The target is the putative reactive intermediate deaminase TdcF, or possibly one domain of it, from an unclassified Candidatus Blochmannia.

Target sequence: MIKIINIIKNVKTTGPYSPAIDTGFLIFISGQIGSISHNNNIDDSIQHQTKQSLKKIKNILKTTNLGISNIVKTTLFITDMNDLNIINEIYESFFNTHNASFPARSCIEVSRLPQNAKIEIDAIAIRT

The starting design is a 63-residue minibinder: RYTPAEAVLDLAEELRDDGVPEADLRAEVRDRMPGVARLDPNDPGYPVQADRLLDGAVRRAAR

In silico complex, binder last:
């Protein structure tokens, strides 16, 4: 049975998509960007945005009683490949924090992301 | 640059957000911090460095 995971308090959609789709076995998580814009008090660094994207994915998984260790694939969309080293450090630390193996991963540089984000991360998880 | 202090703070905040009680937080962070922050626990300086990093991170996470 296919379930739609939408309407999560801290993850609102800004367009015609679901935050995630839970199919029972596979969970597809829409791309997550960091929180943007609160009266110019935003830490818009790549470090902050990477942490925020990963945190949003974690929070979505919690609504399905899953964790970071259930992730089997991620895709990173970044606007500057020179940021990859610092992204990798934060990414590695995050998965290690959750005792999770590293998923399969693609990383691609793109011209622009929504809201001028520096990074967007999507994920696929499995329910075991 | 992503520093050990930042990594240990992030670890403490993630564990707190996952529901680890404040009374258990220091021990849980200490257990995971070498791998997460890429520190060598066999380094002679590690005990002092670890205590310093723990004190900073746990204090901030307890706010």
């Amino acid at each position: 049975m296919i379930k739609i995971i939408n309407i999560i308090k801290n993850v609102k959609t800004t367009g015609p998509y679901s935050p995630a789709i839970d199919t029972g076995f596979l969970i597809f998580i829409s791309g997550q960007i960091g929180s943007i814009s609160h009266n110019n008090n935003i830490d818009d660094s790549i470090q902050h945005q990477t942490k925020q994207s990963l945190k949003k994915i974690k929070n979505i998984l919690k609504t399905t009683n899953l964790g970071i260790s259930n992730i089997v694939k991620t895709t990173l969309f970044i606007t500057d490949m020179n940021d990859l080293n610092i992204i990798n450090e934060i990414y590695e630390s995050f998965f290690n924090t959750h005792n999770a193996s590293f998923p399969a991963r693609s990383c691609i540089e793109v011209s622009r992301l929504p809201q001028n984000a520096k990074i967007e991360i999507d994920a696929i998880a499995i329910r075991t | 640059r992503y520093t050990p202090a930042e990594a240990v703070l992030d670890l403490a905040e993630e564990l707190r957000d996952d529901g680890v009680p404040e009374a258990d937080l220091r021990a849980e962070v200490r257990d995971r911090m070498p791998g997460v922050a890429r520190l060598d626990p066999n380094d002679p300086g590690y005990p002092v460095q670890a205590d310093r990093l723990l004190d900073g991170a746990v204090r901030r996470a307890a706010r």

The site is a mostly helical surface of the target. One stretch presents Lys51, Lys55, Lys58 and Lys62, and another runs from Ile86 to His98, with Asn99 in the loop beyond. The binder faces it with its N-terminal loop and first two helices. All structures and binding outcomes here are computer predictions, not measurements.

## Variant 1: E22L, G35A

Together, E22L and G35A are predicted to be advantageous. Position 22, in the binder's second helix, has no lasting contact with the target as either residue. Further along, Gly35 only grazes the target's Asn96, whereas Ala35 rests against it and adds a backbone hydrogen bond. Alanine also suits a helix better than glycine, so it is the likelier contributor, though neither edit is tested alone. Both carry forward.

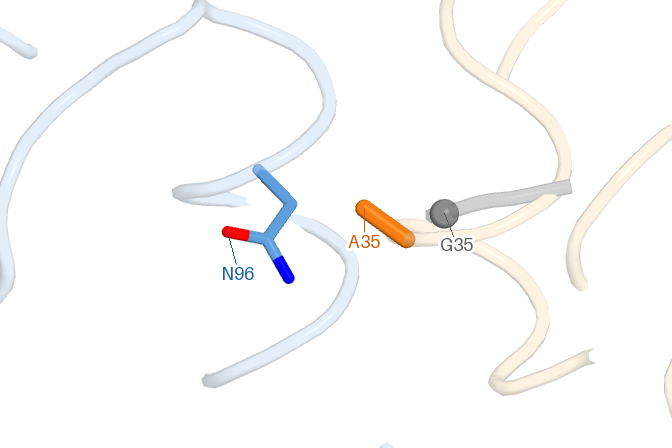
G35A beside the target's Asn96, with the old side chain gray, the new one orange and target residues blue. These views use one predicted model apiece and draw its polar contacts as dashes; the text goes by what most predictions agree on, which may be fewer bonds.

## Variant 2: Y2F, D17Y

The predicted effect of Y2F with D17Y is strongly negative, and the binder has no reliable placement. In the best design so far, Tyr2 of the N-terminal loop lies against the target's Lys51, Ile86, Glu89, Ile90 and Ser93, while Asp17 in the first helix forms a salt bridge with Lys55. Phenylalanine keeps the ring but drops the hydroxyl, and tyrosine at 17 removes a charge. Either could matter.

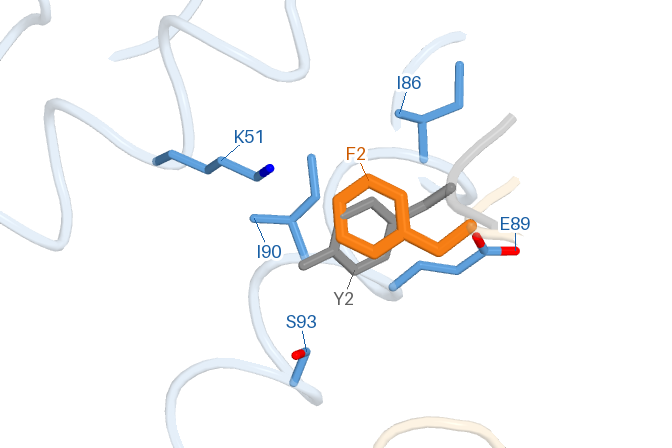
Y2F with the target's Lys51, Ile86, Glu89, Ile90 and Ser93.

## Variant 3: Y2F, A7V, E14Y

Combining Y2F, A7V and E14Y is predicted to be severely damaging, leaving the docking uncertain. The binder's Ala7 only brushes the target's Ser93, but Glu14, also in the first helix, pairs with Lys55 and Lys58 and hydrogen-bonds to His98. Tyrosine cannot supply that negative charge. This is a plausible cause, although Y2F is again present.

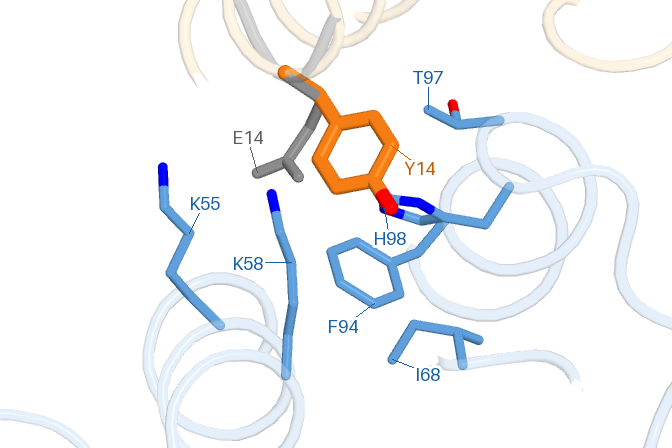
E14Y, overlaid on the earlier design's pose, with the target's Lys55, Lys58, Phe94, Thr97 and His98.

## Variant 4: L11A, P34V

L11A and P34V have a large positive predicted effect. The binder's Ala11 still sits against the target's Thr97, as leucine did, and position 34 stays clear of the target. Nearby contacts shift: the binder's Glu13 gains a salt bridge with Lys55, and Glu14 gives up its Thr97 contact and His98 hydrogen bond for packing on His98 and a backbone hydrogen bond to Lys58. Tyr2 loses a backbone hydrogen bond to Glu89.

A smaller residue at 11 may let the first helix settle differently, and replacing proline may steady the second. Both edits are kept.

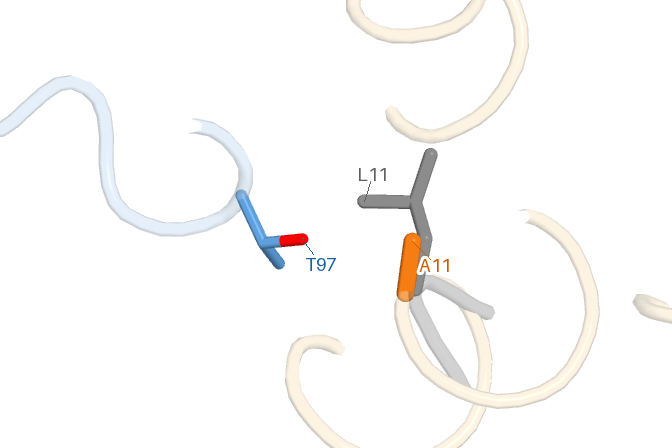
L11A next to the target's Thr97.

## Variant 5: D18Y, R32D

With D18Y and R32D, the predicted effect is sharply negative, and no dependable complex emerges. The binder's Asp18 bridges the target's Lys58 and Lys62 and hydrogen-bonds to His98. From the second helix, Arg32 reaches the backbone of Thr97. Tyrosine removes the charge facing the lysines, and aspartate has neither arginine's reach nor its hydrogen-bond donors, so both edits are suspect.

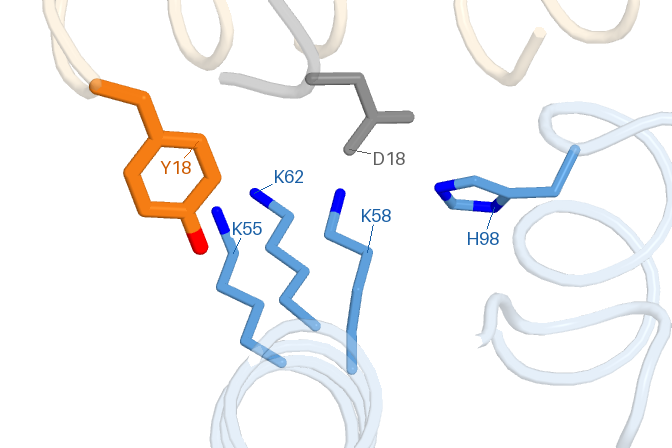
D18Y, overlaid on the earlier design's pose, with the target's Lys55, Lys58, Lys62 and His98.

## Variant 6: E14I, D18N, V36I

The set E14I, D18N and V36I is predicted to be very damaging, with no trustworthy pose. It neutralizes the binder's Glu14 and Asp18, which between them engage the target's Lys55, Lys58 and Lys62. Asparagine preserves aspartate's shape but cannot form a salt bridge. Lost charge is the natural reading, though isoleucine also adds bulk where Val36 meets Asn96.

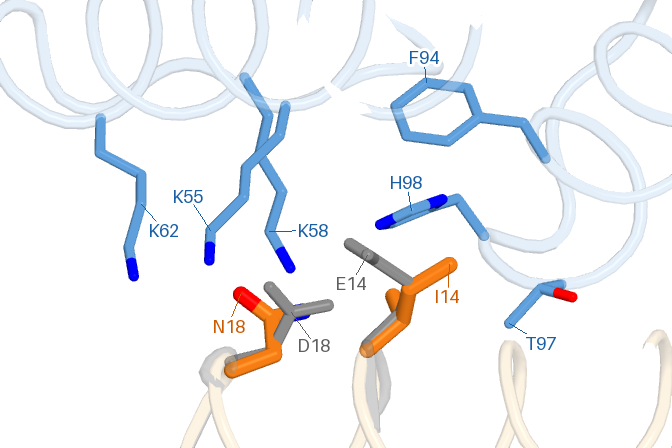
E14I and D18N with the target's Lys55, Lys58, Lys62, Phe94, Thr97 and His98.

## Variant 7: L15E, D18M

L15E plus D18M is likewise predicted to do heavy damage, and the binder's position becomes uncertain. Leu15, in the first helix, lies on the target's Thr97, where a glutamate could be costly to shield from water. Methionine at 18 offers no charge to Lys58 or Lys62. Moving the acid one turn along the helix does not appear to replace Asp18.

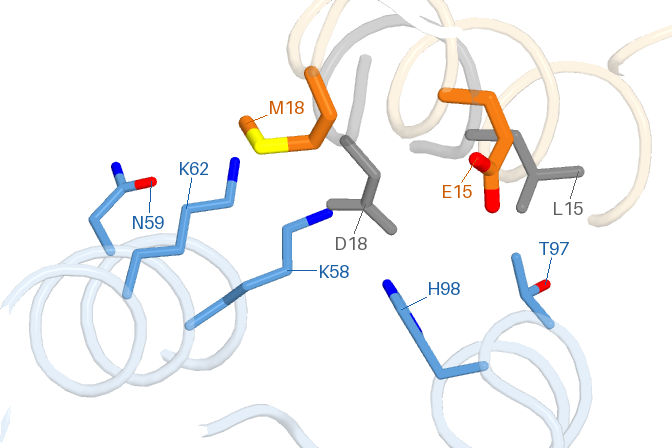
D18M and L15E, overlaid on the earlier design's pose, with the target's Lys58, Lys62, Thr97 and His98.

## Variant 8: A11L, D17F

For A11L with D17F, the predicted effect is strongly negative, without a credible docking. Leucine returns bulk to the binder's contact with the target's Thr97, and phenylalanine removes Asp17's salt bridge to Lys55. Earlier designs dock with Leu11, which casts suspicion on Phe17, but those designs also have Pro34, so the comparison is imperfect.

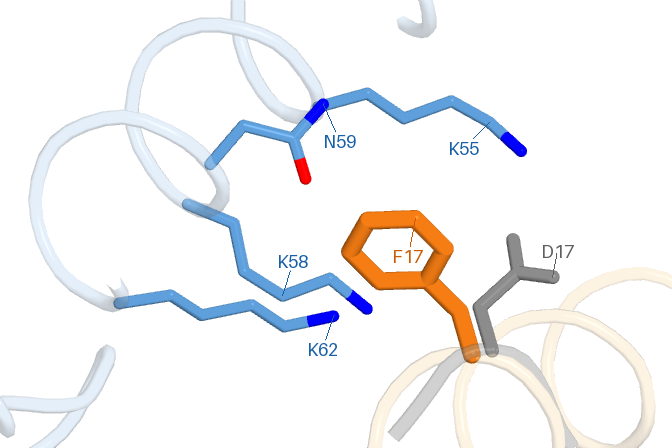
D17F, overlaid on the earlier design's pose, with the target's Lys55, Lys58, Asn59 and Lys62.

## Variant 9: Y2D, E14Y, D18H

Y2D, E14Y and D18H together are predicted to be highly damaging, and the model finds no secure pose. Aspartate replaces the binder's ring on the target's Ile86 and Ile90 and brings a like charge toward Glu89. The other edits strip acids from opposite the lysines. Both ends of the interface change, so no single cause stands out.

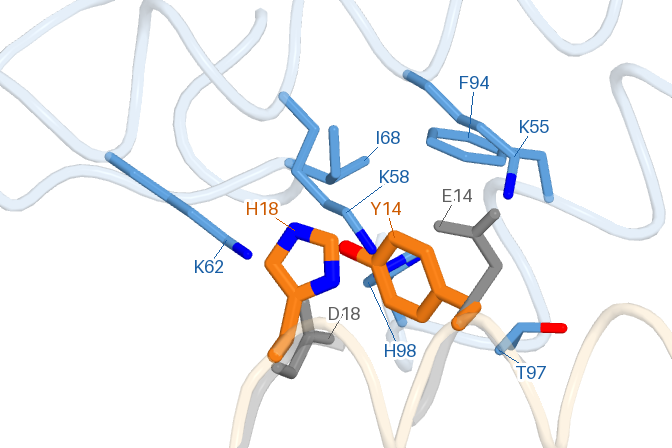
E14Y and D18H, overlaid on the earlier design's pose, with the target's Lys55, Lys58, Lys62, Phe94 and His98.

## Variant 10: E13L, D18T

The predicted effect of E13L and D18T is negative, though the binder stays docked. Leu13 loses Glu13's salt bridge with the target's Lys55, and Thr18 merely skims Lys58 and His98, without Asp18's salt bridges. The binder's Glu14 regains its hydrogen bond to His98 and Arg38 comes against Glu89, while Glu14 and Asp17 lose backbone hydrogen bonds to the lysines. The pose can therefore survive without Asp18, but weaker charge pairing probably has a cost.

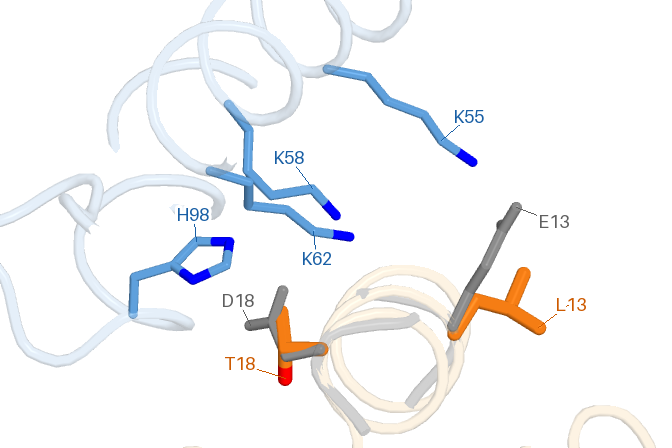
D18T and E13L with the target's Lys55, Lys58, Lys62 and His98.

## Variant 11: L15F, D18K

Pairing L15F with D18K is predicted to be severely damaging, and no placement is convincing. Lysine at the binder's position 18 faces the target's Lys58 and Lys62, presumably turning attraction into repulsion. Phenylalanine keeps position 15 nonpolar but may be too large for the space beside Thr97.

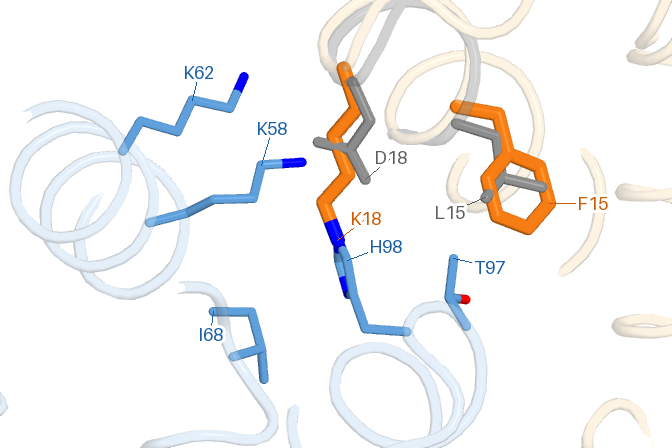
D18K and L15F, overlaid on the earlier design's pose, with the target's Lys58, Lys62, Thr97 and His98.

## Variant 12: E14R, L15E

E14R and L15E have a large negative predicted effect, with the pose left unresolved. Arginine reverses the charge that the binder's Glu14 presents to the target's Lys55 and Lys58, and glutamate again replaces the leucine on Thr97. Net charge is a poor guide if the acid and base each land in an unsuitable spot, as they seem to here.

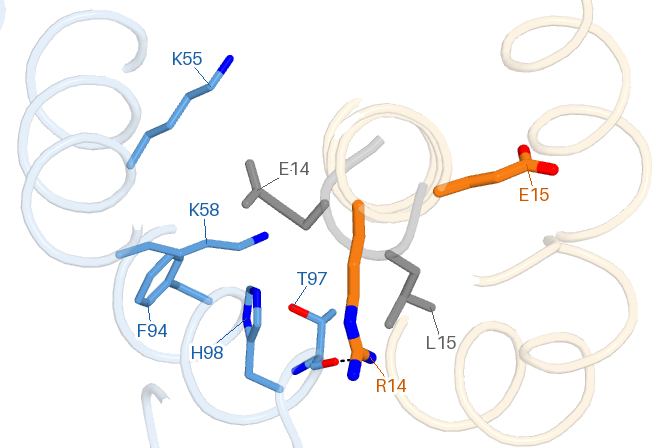
E14R and L15E with the target's Lys55, Lys58, Phe94, Thr97 and His98.

## Variant 13: P4K, M33I, A35D

The combination P4K, M33I and A35D is predicted to be advantageous. The binder's positions 4 and 33 make no persistent target contact before or after, and Asp35 keeps alanine's packing and backbone hydrogen bond with the target's Asn96. Glu14 recovers its hydrogen bond to His98, while Glu13's salt bridge and the backbone hydrogen bonds from Glu14 and Asp17 disappear. These contacts do not explain the gain, which may come from the binder's own fold. All three edits carry forward.

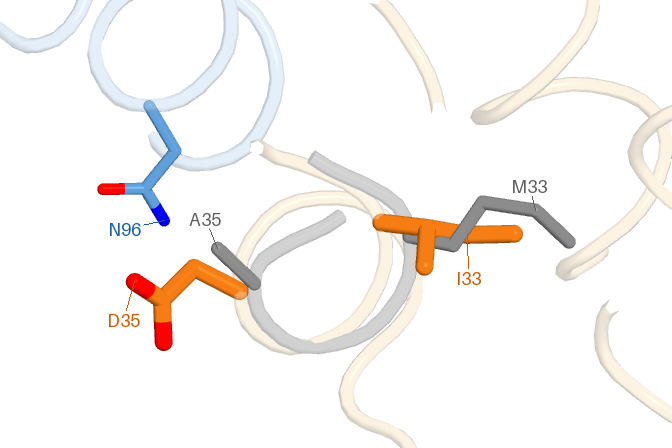
A35D and M33I, shown with the target's Asn96.

## Variant 14: A7R, L15N, V36Y

A7R, L15N and V36Y are predicted to be very damaging as a group, leaving no reliable complex. Arginine and tyrosine are much larger than the binder's Ala7, near the target's Ser93, and Val36, on Asn96 and Thr97. Asparagine makes position 15 polar. Crowding and lost nonpolar packing around Thr97 are both plausible.

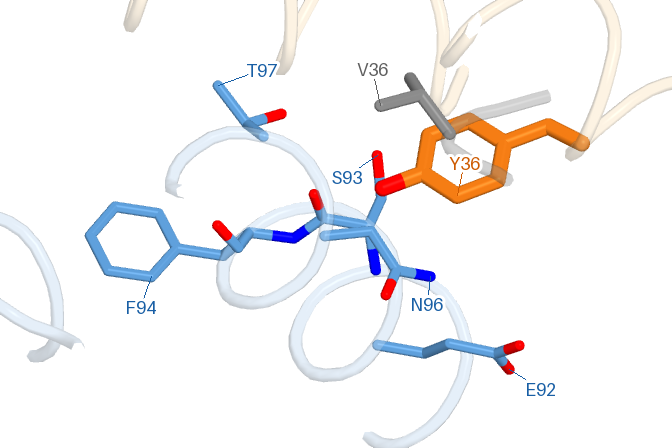
V36Y, overlaid on the earlier design's pose, with the target's Glu92, Ser93, Phe94, Asn96 and Thr97.

## Variant 15: L15E, R32Q

With L15E and R32Q, the predicted effect is again strongly negative and the docking doubtful. Both positions meet the target's Thr97: the binder's Leu15 leans on it, and Arg32 hydrogen-bonds to its backbone while also touching Asn99. Glutamine can donate a hydrogen bond but may fall short. Every variant with L15E fares badly, though always alongside another edit.

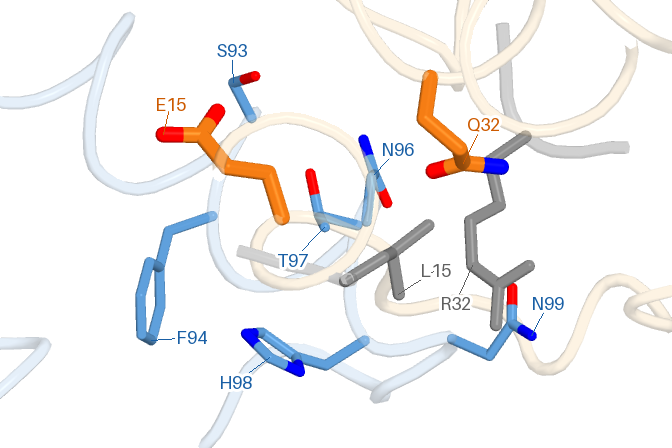
R32Q and L15E, overlaid on the earlier design's pose, with the target's Asn96, Thr97, His98 and Asn99.

## Variant 16: R1K, D18K, R38Y

Heavy damage is predicted for R1K, D18K and R38Y, with no well-defined pose. The binder's Arg1 has only a glancing contact with the target's Ile86, so lysine looks a mild change there. D18K again sets a positive charge against Lys58 and Lys62, and R38Y, in the loop after the second helix, removes a salt bridge with Glu89. Either change in charge could be responsible.

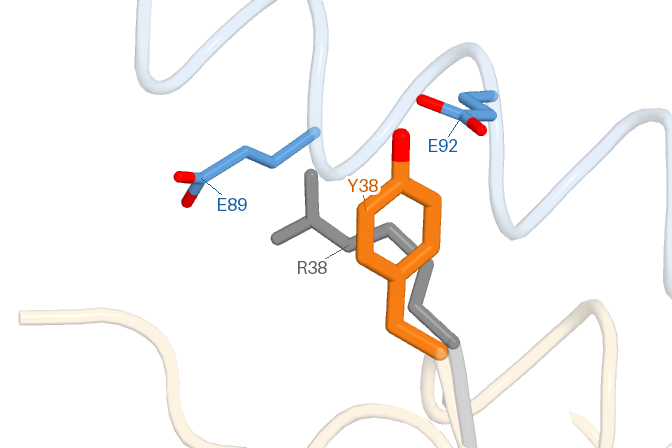
R38Y, overlaid on the earlier design's pose, with the target's Glu89 and Glu92.

## Variant 17: R1H, A11S, E14S

R1H, A11S and E14S are predicted to be damaging, although the complex holds together. The binder's His1 stays peripheral, and Ser11 keeps alanine's contact with the target's Thr97 while adding a hydrogen bond. Ser14 hydrogen-bonds to Lys58 and His98 but lacks glutamate's salt bridge to Lys58 and its packing on Lys55 and Phe94. The new hydrogen bonds apparently do not make up for the lost charge and reach.

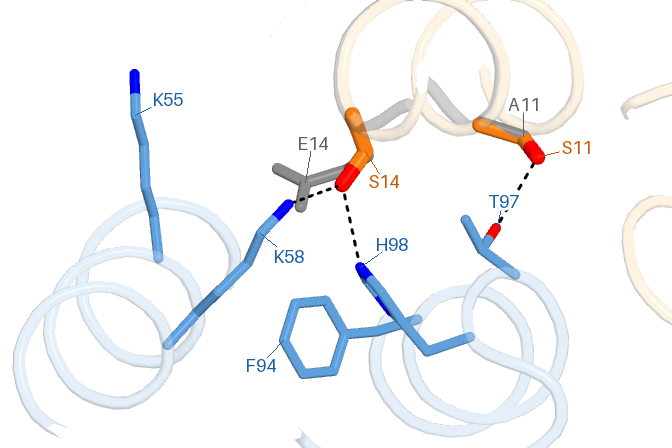
E14S and A11S with the target's Lys55, Lys58, Phe94, Thr97 and His98.

## Variant 18: Y2S, D17G, D35W

For Y2S, D17G and D35W, the predicted effect is steeply negative, and the binder has no assured position. Serine cannot cover the target's Ile86 and Ile90 as Tyr2 does. The binder's Asp17 now only grazes Lys55 and Lys62, but glycine may loosen its helix, and tryptophan may crowd Asn96. Their shares cannot be separated.

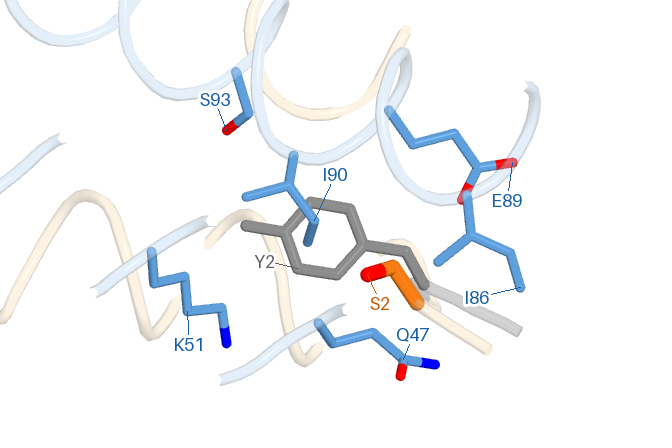
Y2S with the target's Lys51, Ile86, Glu89, Ile90 and Ser93.

## The final design and what the target wants

Variant 13 is the best overall, with a confidently modelled interface and a large predicted advantage over the start. It carries P4K, L11A, E22L, M33I, P34V and G35D.

Final sequence: RYTKAEAVLDAAEELRDDGVPLADLRAEVRDRIVDVARLDPNDPGYPVQADRLLDGAVRRAAR

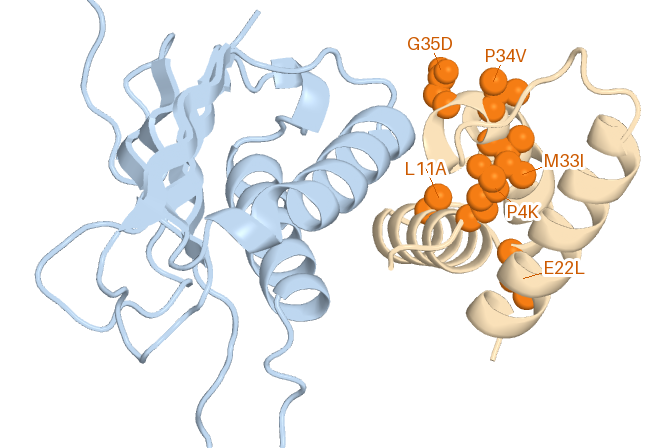
The whole final complex, with the target pale blue, the binder pale orange and side chains that differ from the start as orange spheres.

The predictions favor a binder whose first helix lines up acids with the target's lysines: Asp10 with Lys51, Glu14 with Lys58, and Asp18 with Lys58 and Lys62. Every variant that replaces Glu14 or Asp18 fares worse, although a small hydroxyl-bearing residue at either position can preserve the pose. Asp10 is never varied.

Around the target's Asn96 and Thr97, they favor compact nonpolar side chains at the binder's positions 11, 15 and 36, with Arg32 reaching the Thr97 backbone. Position 35 accepts alanine or aspartate, both contacting Asn96. At the other end, Tyr2 covers Ile86, Glu89, Ile90 and Ser93, and Arg38 pairs with Glu89.

Since edits always come in groups, these preferences are inferences. The predictions argue against positive or aromatic residues facing the lysines, polar residues at 15, added bulk near Asn96 and Thr97, and replacing Tyr2. They favor keeping the charge pairs intact while trimming position 11 and adjusting helix positions away from the interface.